# Tuning a minibinder against a Maf-like protein

The target is a Maf-like protein: MKITICGSLLFFQEMVDAKSKLEKFSHTVSLPEQIEGTDYSNKSIEQGVRNIQKHNAIIKHYKRIINSDAILVWNKTKKGIENYVGGNTFLEMGFAFVNNKSIYLLNPIPKGLNYEEEMRGMAPIVLNGKLDRIRD

The starting design is a 69-residue minibinder: SEPDKVLKAIDLIISFAEERNKEDLVEAAKTLKKVPKTIPLIEALRKFIEFLMKRSGMFTREQIAELLS

In silico complex, binder last:
């Protein structure tokens, strides 16, 4: 199936490795866009680049999600919260949900966030780290 | 307009979340306000806002329909 991975770019290399594993199971995988080769030495340029990247990333990743069969949320410990799902990733879960895309979580729904109930209402499928559980 | 209705509904969700000390939901809802309002994306935002309003328990079906219709 076609899968879009969602999550913090802090875990980008792990997502690349996961893409390779999922492709061995005959999936087609899209990743979040990584910021490359940008000169951050100028504070004004850095701020402008962050704004453009945030805007473009949301639109581009929404397009990846609607062209996929499912999303895979790469929810790992961040900000001291186990299985952390940030606000942008929560929004992407919402986009998948309202477009009738399957939602897979790498790890269980985080318990330290106030939108836990909302995530539960989206009926995600928890993998507990086992990528071979994603099936057509 | 549809963008104005969606923004009004997001503001109500923020107010609801703030009143109940749901700080993470407040942050997520503020992120929703920053999402570009293109035609295909606004439809998805509308559906997700409706989902959030229903789950909040604060809004009746009629209130949600009136705000987002």
């Amino acid at each position: 199936m076609k899968i879009t991975i969602c999550g913090s770019l802090l875990f980008f290399q792990e997502m690349v490795d996961a893409k390779s594993k999922l492709e061995k199971f005959s999936h087609t995988v899209s990743l979040p866009e990584q910021i490359e080769g940008t000169d951050y030495s100028n504070k004004s340029i850095e701020q402008g680049v962050r704004n453009i990247q945030k805007h473009n990333a949301i639109i581009k990743h929404y397009k990846r999600i609607i062209n996929s069969d499912a999303i895979l949320v790469w929810n790992k410990t961040k900000k001291g919260i186990e299985n952390y799902v940030g606000g942008n990733t929560f929004l992407e879960m919402g986009f998948a949900f309202v477009n009738n895309k399957s939602i897979y979580l790498l790890n269980p729904i985080p318990k330290g966030l106030n939108y836990e109930e909302e995530m539960r209402g989206m009926a995600p499928i928890v993998l507990n780290g086992k990528l071979d559980r994603i099936r057509d | 307009s549809e963008p104005d209705k969606v923004l009004k509904a997001i503001d109500l969700i923020i107010s609801f979340a703030e009143e109940r000390n749901k700080e993470d939901l407040v942050e997520a809802a503020k992120t929703l306000k920053k999402v570009p309002k293109t035609i295909p994306l606004i439809e998805a935002l509308r559906k997700f806002i409706e989902f959030l309003m229903k789950r909040s328990g604060m809004f009746t079906r009629e209130q949600i329909a009136e705000l987002l219709s």

The site on the target is mostly helical. Its hydrophobic residues include I58, I59, Y62, F90, L91, F95, F97, V98 and M122, alongside polar groups such as H55, N114, E117 and E118. The starting binder meets it with helices 2 and 3 and the loop between them.

Nothing here was made or tested in a lab: structures and binding effects alike are predictions. Each step modifies the best design so far, which we call the template.

## Step 1: T31R and L52I

With T31R and L52I, the predicted binding outlook is negative. In the template, T31 on helix 2 grazes the target's N88 and L91, while L52 on helix 3 rests against its F90 and E118. The variant has no reliable pose. A bulky arginine may crowd the interface, or a branched isoleucine may fit poorly, but the two effects cannot be separated.

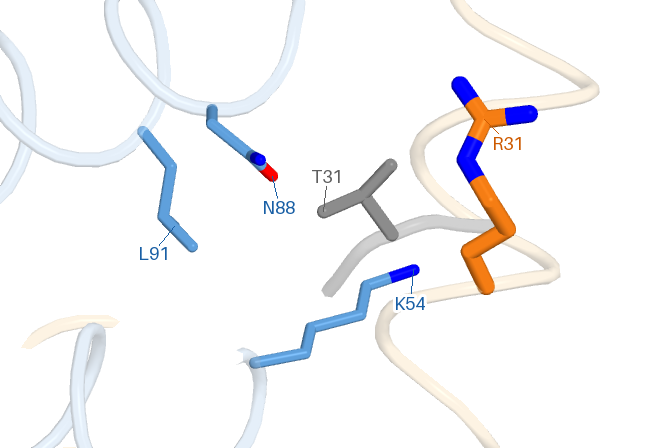
T31R near the target's K54, N88 and L91, with the variant laid onto the template's pose; the old side chain is gray, the new one orange and the target's residues blue. The close-ups each come from a single predicted structure, whose polar contacts are dashed; the discussion ignores those that don't recur across predictions.

## Step 2: F51M

The binder bearing F51M is predicted to engage the target about as tightly as the template does. On helix 3, F51 contacts the target's F97, E118, G121 and M122, of which methionine retains F97 and M122. A flexible hydrophobic chain seems an adequate stand-in for the ring, but with no gain, the template stays.

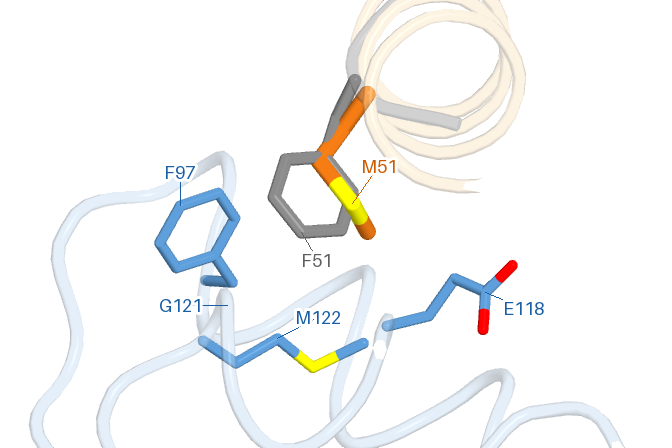
F51M with the target's F97, E118, G121 and M122.

## Step 3: L25I

L25I, applied to this binder, yields a looser binder in the model. L25 on helix 2 only brushes the target's N114, Y115 and E118, yet the variant cannot be placed with confidence. Such light contacts don't explain the loss; isoleucine's branching near the backbone may disturb the binder's own helix.

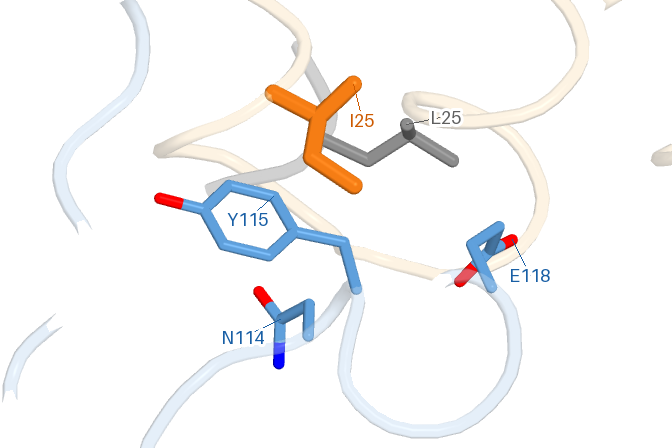
L25I, laid onto the template's pose, near the target's N114, Y115 and E118.

## Step 4: K34R and L41R

The K34R and L41R variant is expected to lose a great deal of affinity. K34 on helix 2 has no lasting target contact, whereas L41 on helix 3 lies against the target's Y62 and F95. No dependable pose emerges. Pushing a charge into that aromatic patch is the likelier culprit, though neither substitution is tried alone.

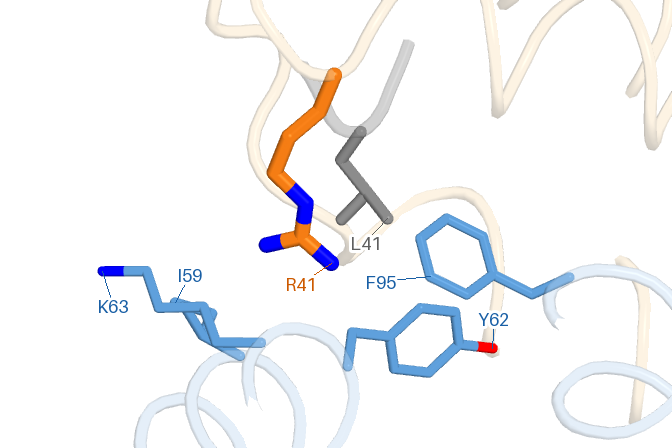
L41R among the target's I59, Y62, K63 and F95.

## Step 5: L32I and L45V

For L32I with L45V, the computed outlook is strongly negative. The binder's L32, on helix 2, touches the target's L91, and its L45, on helix 3, touches F95. The variant's placement is uncertain. Both replacements are hydrophobic but branch close to the backbone, which suggests that shape and reach matter at one or both positions.

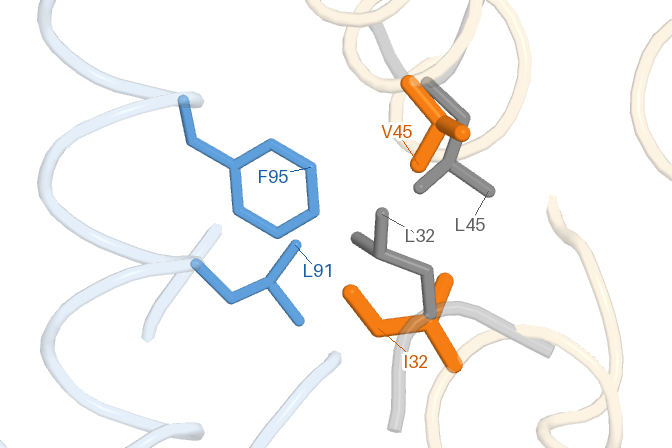
L32I and L45V, laid onto the template's pose, beside the target's L91 and F95.

## Step 6: I39N and F51Y

The binder bearing I39N and F51Y is predicted to engage the target more tightly than the template does. Loop position 39 makes no steady target contact before or after. Y51 keeps the phenylalanine's contacts with the target's F97, E118, G121 and M122, and adds hydrogen bonds to the backbone of E118 and M122.

Tyrosine plausibly suits a spot where hydrophobic surface meets available backbone groups, although I39N may contribute too. The binder's K22 loses its salt bridge to the target's E118, while its T31 and P40 gain contacts with the target's L91 and Y62, respectively. Both substitutions enter the template.

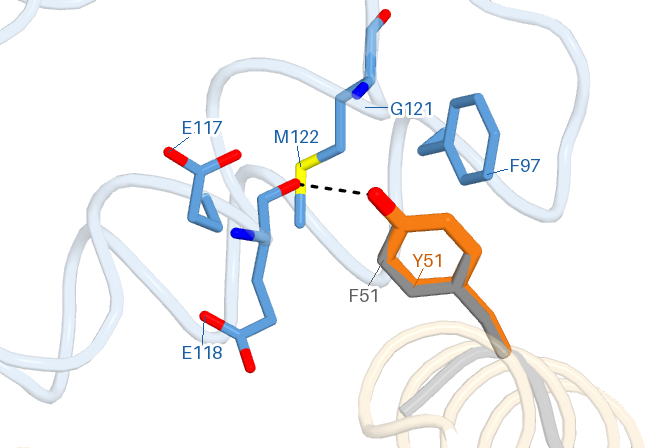
F51Y with the target's F97, E117, E118, G121 and M122.

## Step 7: F48L and Y51H

F48L and Y51H together yield a much looser binder in the model, with no trustworthy pose. In the template, F48 on helix 3 covers the target's F90, L91, G94 and M122, next to the hydrogen-bonding Y51. Both replacements are smaller, and histidine may fall short of the backbone groups that tyrosine reaches. Either could be responsible.

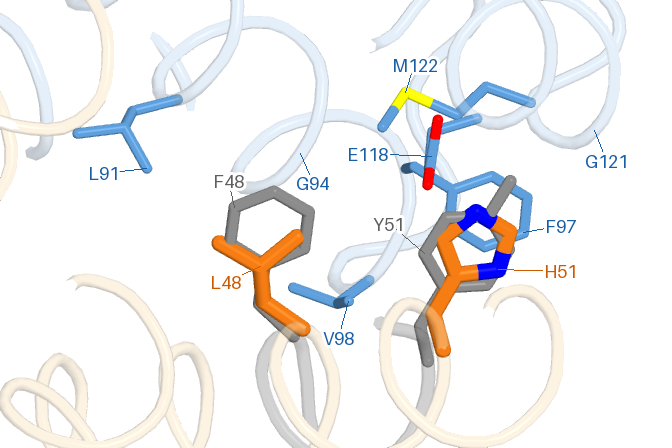
Y51H and F48L with the target's L91, G94, F97, V98, E118, G121 and M122.

## Step 8: P36A and A44I

The P36A and A44I variant is expected to lose affinity sharply. In the binder's loop, P36 touches the target's I59, a contact alanine gives up. On helix 3, A44 nestles against the target's Y62 and F95, while isoleucine meets N99 instead. There may be room for only a small side chain here, though losing the rigid proline could also hurt.

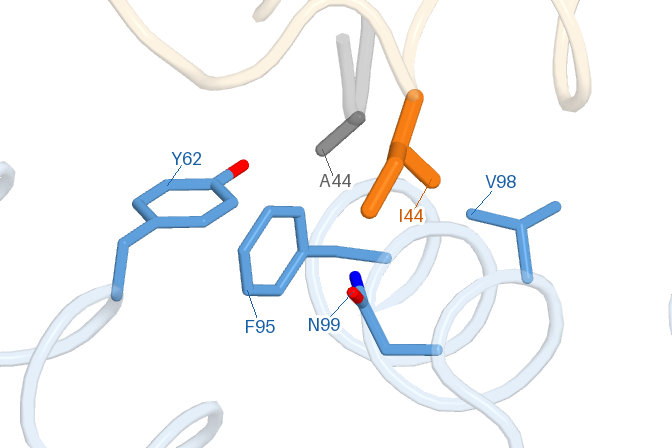
A44I near the target's Y62, F95, V98 and N99.

## Step 9: K34E

For K34E, the predicted outlook is negative. The lysine on helix 2 skims the target's H55, and glutamate makes fuller contact with it. Elsewhere, however, the binder's D24 loses the target's L113, and its P40 loses Y62. The charge reversal may trade a local gain for a poorer overall fit.

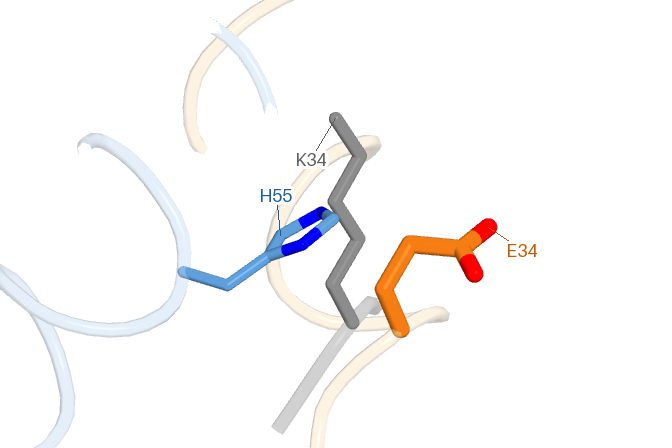
K34E beside the target's H55, with the old binder laid onto the new pose.

## Step 10: L45V and R55F

The binder bearing L45V and R55F is predicted to hold the target less tightly than the template does. V45 still reaches the target's F95. On helix 3, R55 forms a salt bridge with the target's E117 and a hydrogen bond to its backbone; phenylalanine stays against E117 and E118 but can form neither. The cost could come from the shorter valine, the ring beside two acids, or both.

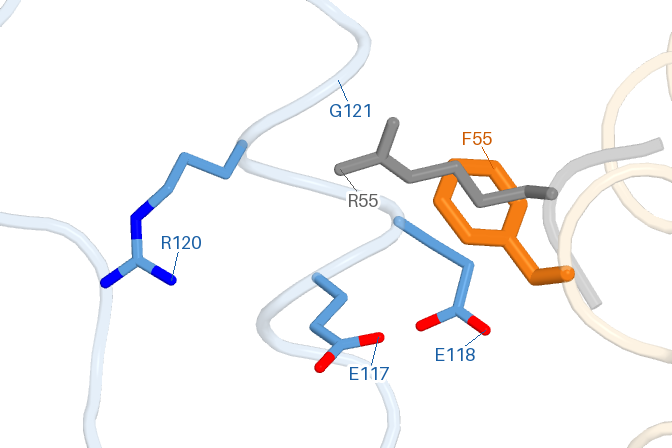
R55F with the target's E117, E118, R120 and G121.

## Step 11: K22N and E23D

K22N and E23D, both on helix 2, yield a binder modelled as equivalent to the template. N22 keeps the lysine's contact with the target's N114 and adds Y115, while D23 loses a backbone hydrogen bond to N114. The pose shifts, and the binder's R20 takes over hydrogen bonding to N114 from positions 23 and 24. The exchange appears even, and the template is unchanged.

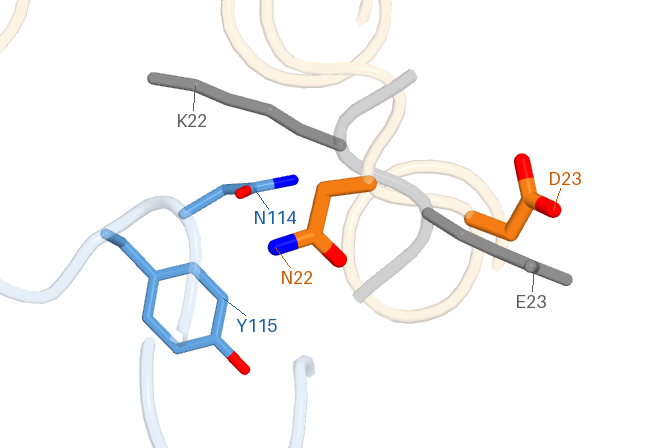
K22N and E23D near the target's N114 and Y115, with the old binder laid onto the new pose.

## Step 12: P3S

The P3S variant is expected to lose affinity. Neither proline nor serine at this helix 1 position makes steady contact with the target. Hydrogen bonding to the target's N114 again moves toward the binder's R20, but the contacts offer no clear reason for the loss.

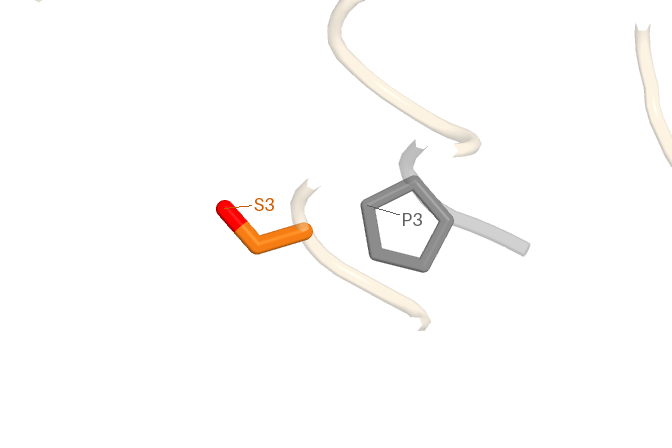
P3S, with no target residue close enough to be drawn.

## Step 13: F48E

For F48E, the computed outlook is strongly positive. Glutamate keeps the phenylalanine's contacts with the target's L91 and G94 but gives up F90 and M122, and the pose shifts. Helix 1 now engages: the binder's P3 meets the target's I52 and H55, and its D4 hydrogen-bonds to N51. The binder's K22, E23 and D24 lose contacts around the target's L113 and N114.

An acid is a surprising fit for this hydrophobic spot, and it forms no salt bridge to the target. The benefit is probably indirect, with the swap favoring an arrangement that brings helix 1 into play. F48E joins the template.

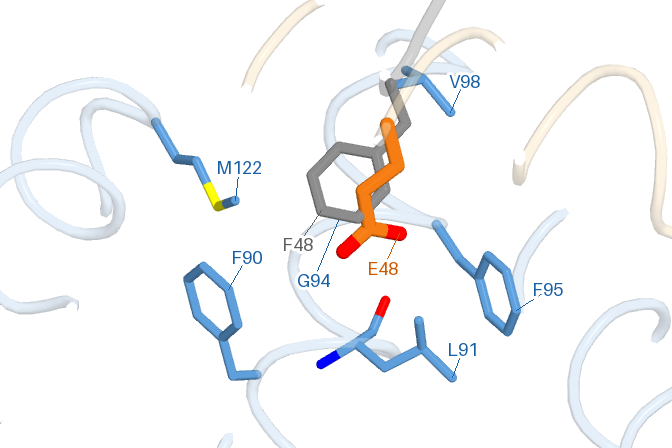
F48E among the target's F90, L91, G94, F95, V98 and M122.

## Step 14: P3S and V6I

The binder bearing P3S and V6I is predicted to engage the target as tightly as the template does. Position 3 now lies in the interface, where serine keeps proline's contacts with the target's I52 and H55, adds N51 and hydrogen-bonds to H55. I6, also on helix 1, touches H55 as valine did. The added bond brings no net gain, and neither substitution is kept.

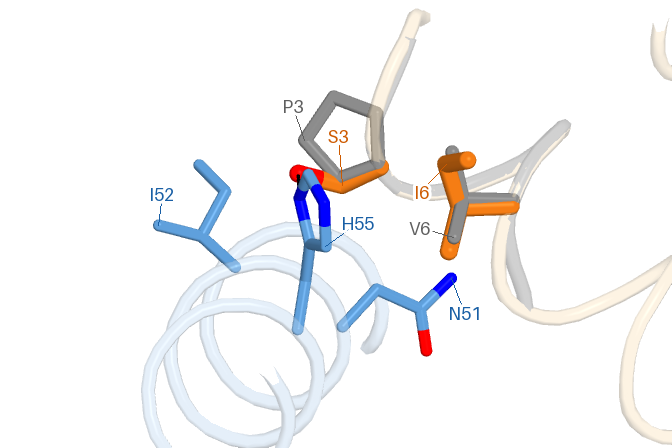
P3S and V6I with the target's N51, I52 and H55.

## Step 15: L45M

L45M, applied to this binder, yields a far looser binder in the model. The leucine sits against the target's F95, and with methionine the pose becomes unreliable. Since both are hydrophobic, leucine's particular shape probably matters, consistent with the losses in both variants carrying L45V.

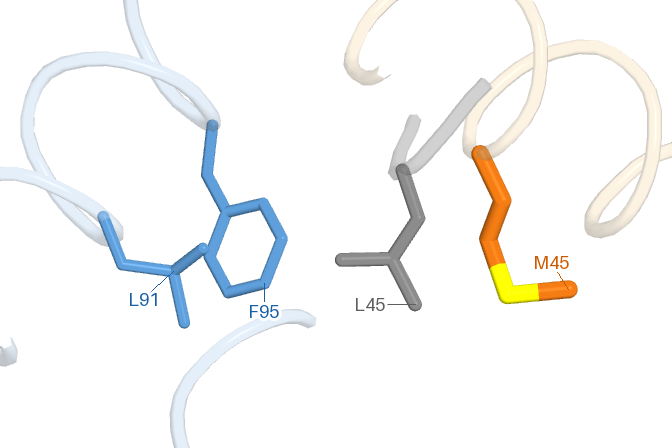
L45M, laid onto the template's pose, beside the target's L91 and F95.

## Step 16: R20I

The R20I variant is expected to lose much of its affinity. From a binder loop, R20 touches the target's N114, hydrogen-bonds to its backbone and forms a salt bridge with E118. Isoleucine's side chain can supply neither polar link, and no convincing pose remains. The arginine appears to anchor this edge of the interface.

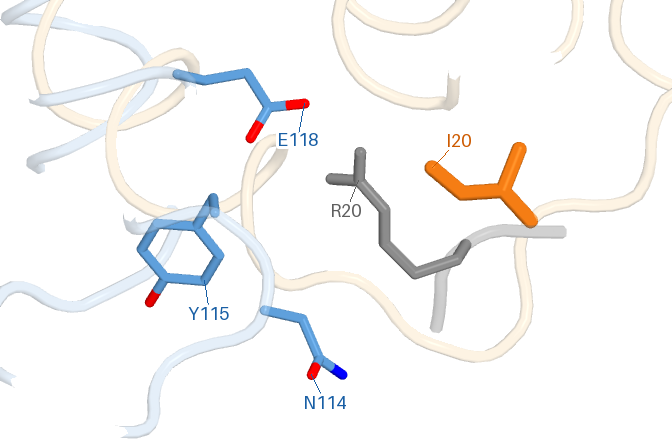
R20I, laid onto the template's pose, near the target's N114, Y115 and E118.

## Step 17: R55L

For R55L, the predicted outlook is neutral. Leucine gives up arginine's salt bridge and hydrogen bond to the target's E117 but stays against E117 and E118, while the binder's L7 gains contact with the target's H55. Those polar links seem dispensable in this pose, so their loss may not explain step 10 either. The template keeps R55.

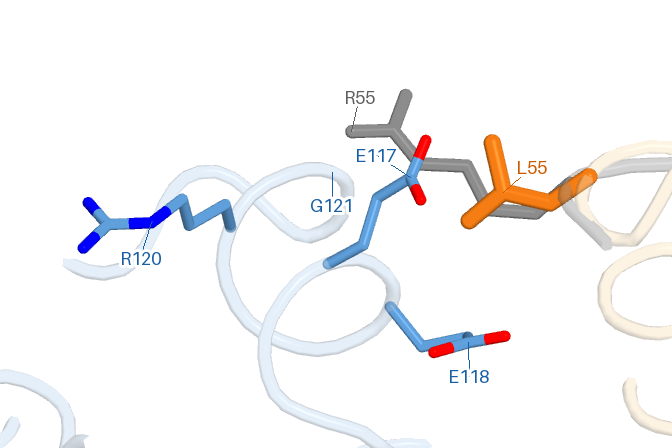
R55L with the target's E117, E118, R120 and G121.

## Step 18: K47L and E48T

The binder bearing K47L and E48T is predicted to engage the target far less tightly than the template does. On helix 3, K47 lies against the target's V98, and E48 against its L91 and G94. The variant has no well-defined pose. Shortening these long, charged side chains may undo the arrangement from step 13, but the blame cannot be assigned to either alone.

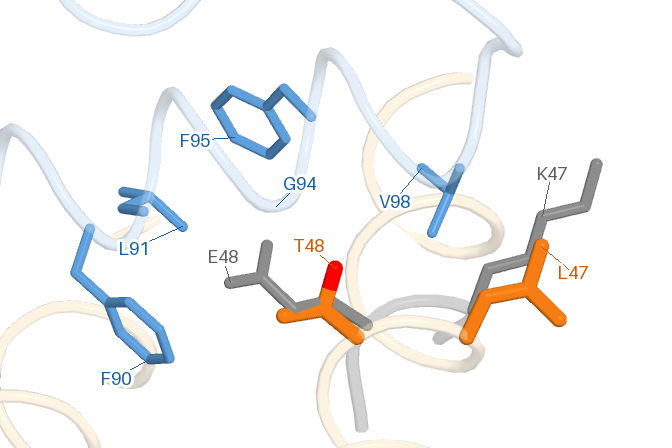
E48T and K47L near the target's F90, L91, G94, F95 and V98.

## What this target wants

The best design carries I39N, F48E and F51Y, and is predicted to bind far better than the start, with a confidently modelled interface: SEPDKVLKAIDLIISFAEERNKEDLVEAAKTLKKVPKTNPLIEALRKEIEYLMKRSGMFTREQIAELLS

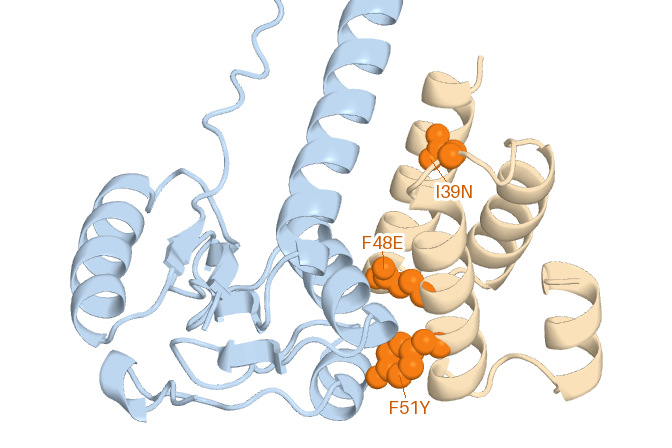
The whole final complex, with the target in pale blue, the binder in pale orange and the side chains that differ from the start as orange spheres.

The predictions favor an interface carried by the binder's helices 1 and 3. On helix 1, P3, D4, V6 and L7 meet the target's N51 to H55 stretch, while the hydrophobic I10, I14 and A17 cover a surface including its I58, L91 and F90. In the loops, N39 now hydrogen-bonds to the target's H55, and R20 supplies a long, positive side chain for its N114 and E118.

On helix 3, the model prefers leucines at 41 and 45 and a small residue at 44, facing the target's Y62 and F95. It favors glutamate at 48, apparently for the pose it allows, and tyrosine at 51, combining hydrophobic contact with hydrogen bonds to the target's backbone. Position 55 accepts arginine or leucine.

The clearest things to avoid are isoleucine at 20 and methionine at 45. Paired substitutions also caution against charge at 41, bulk at 44 and shorter side chains at 47 and 48. Even conservative swaps of the binder's leucines deserve care, since every variant containing a leucine-to-isoleucine or leucine-to-valine change is predicted to bind less well.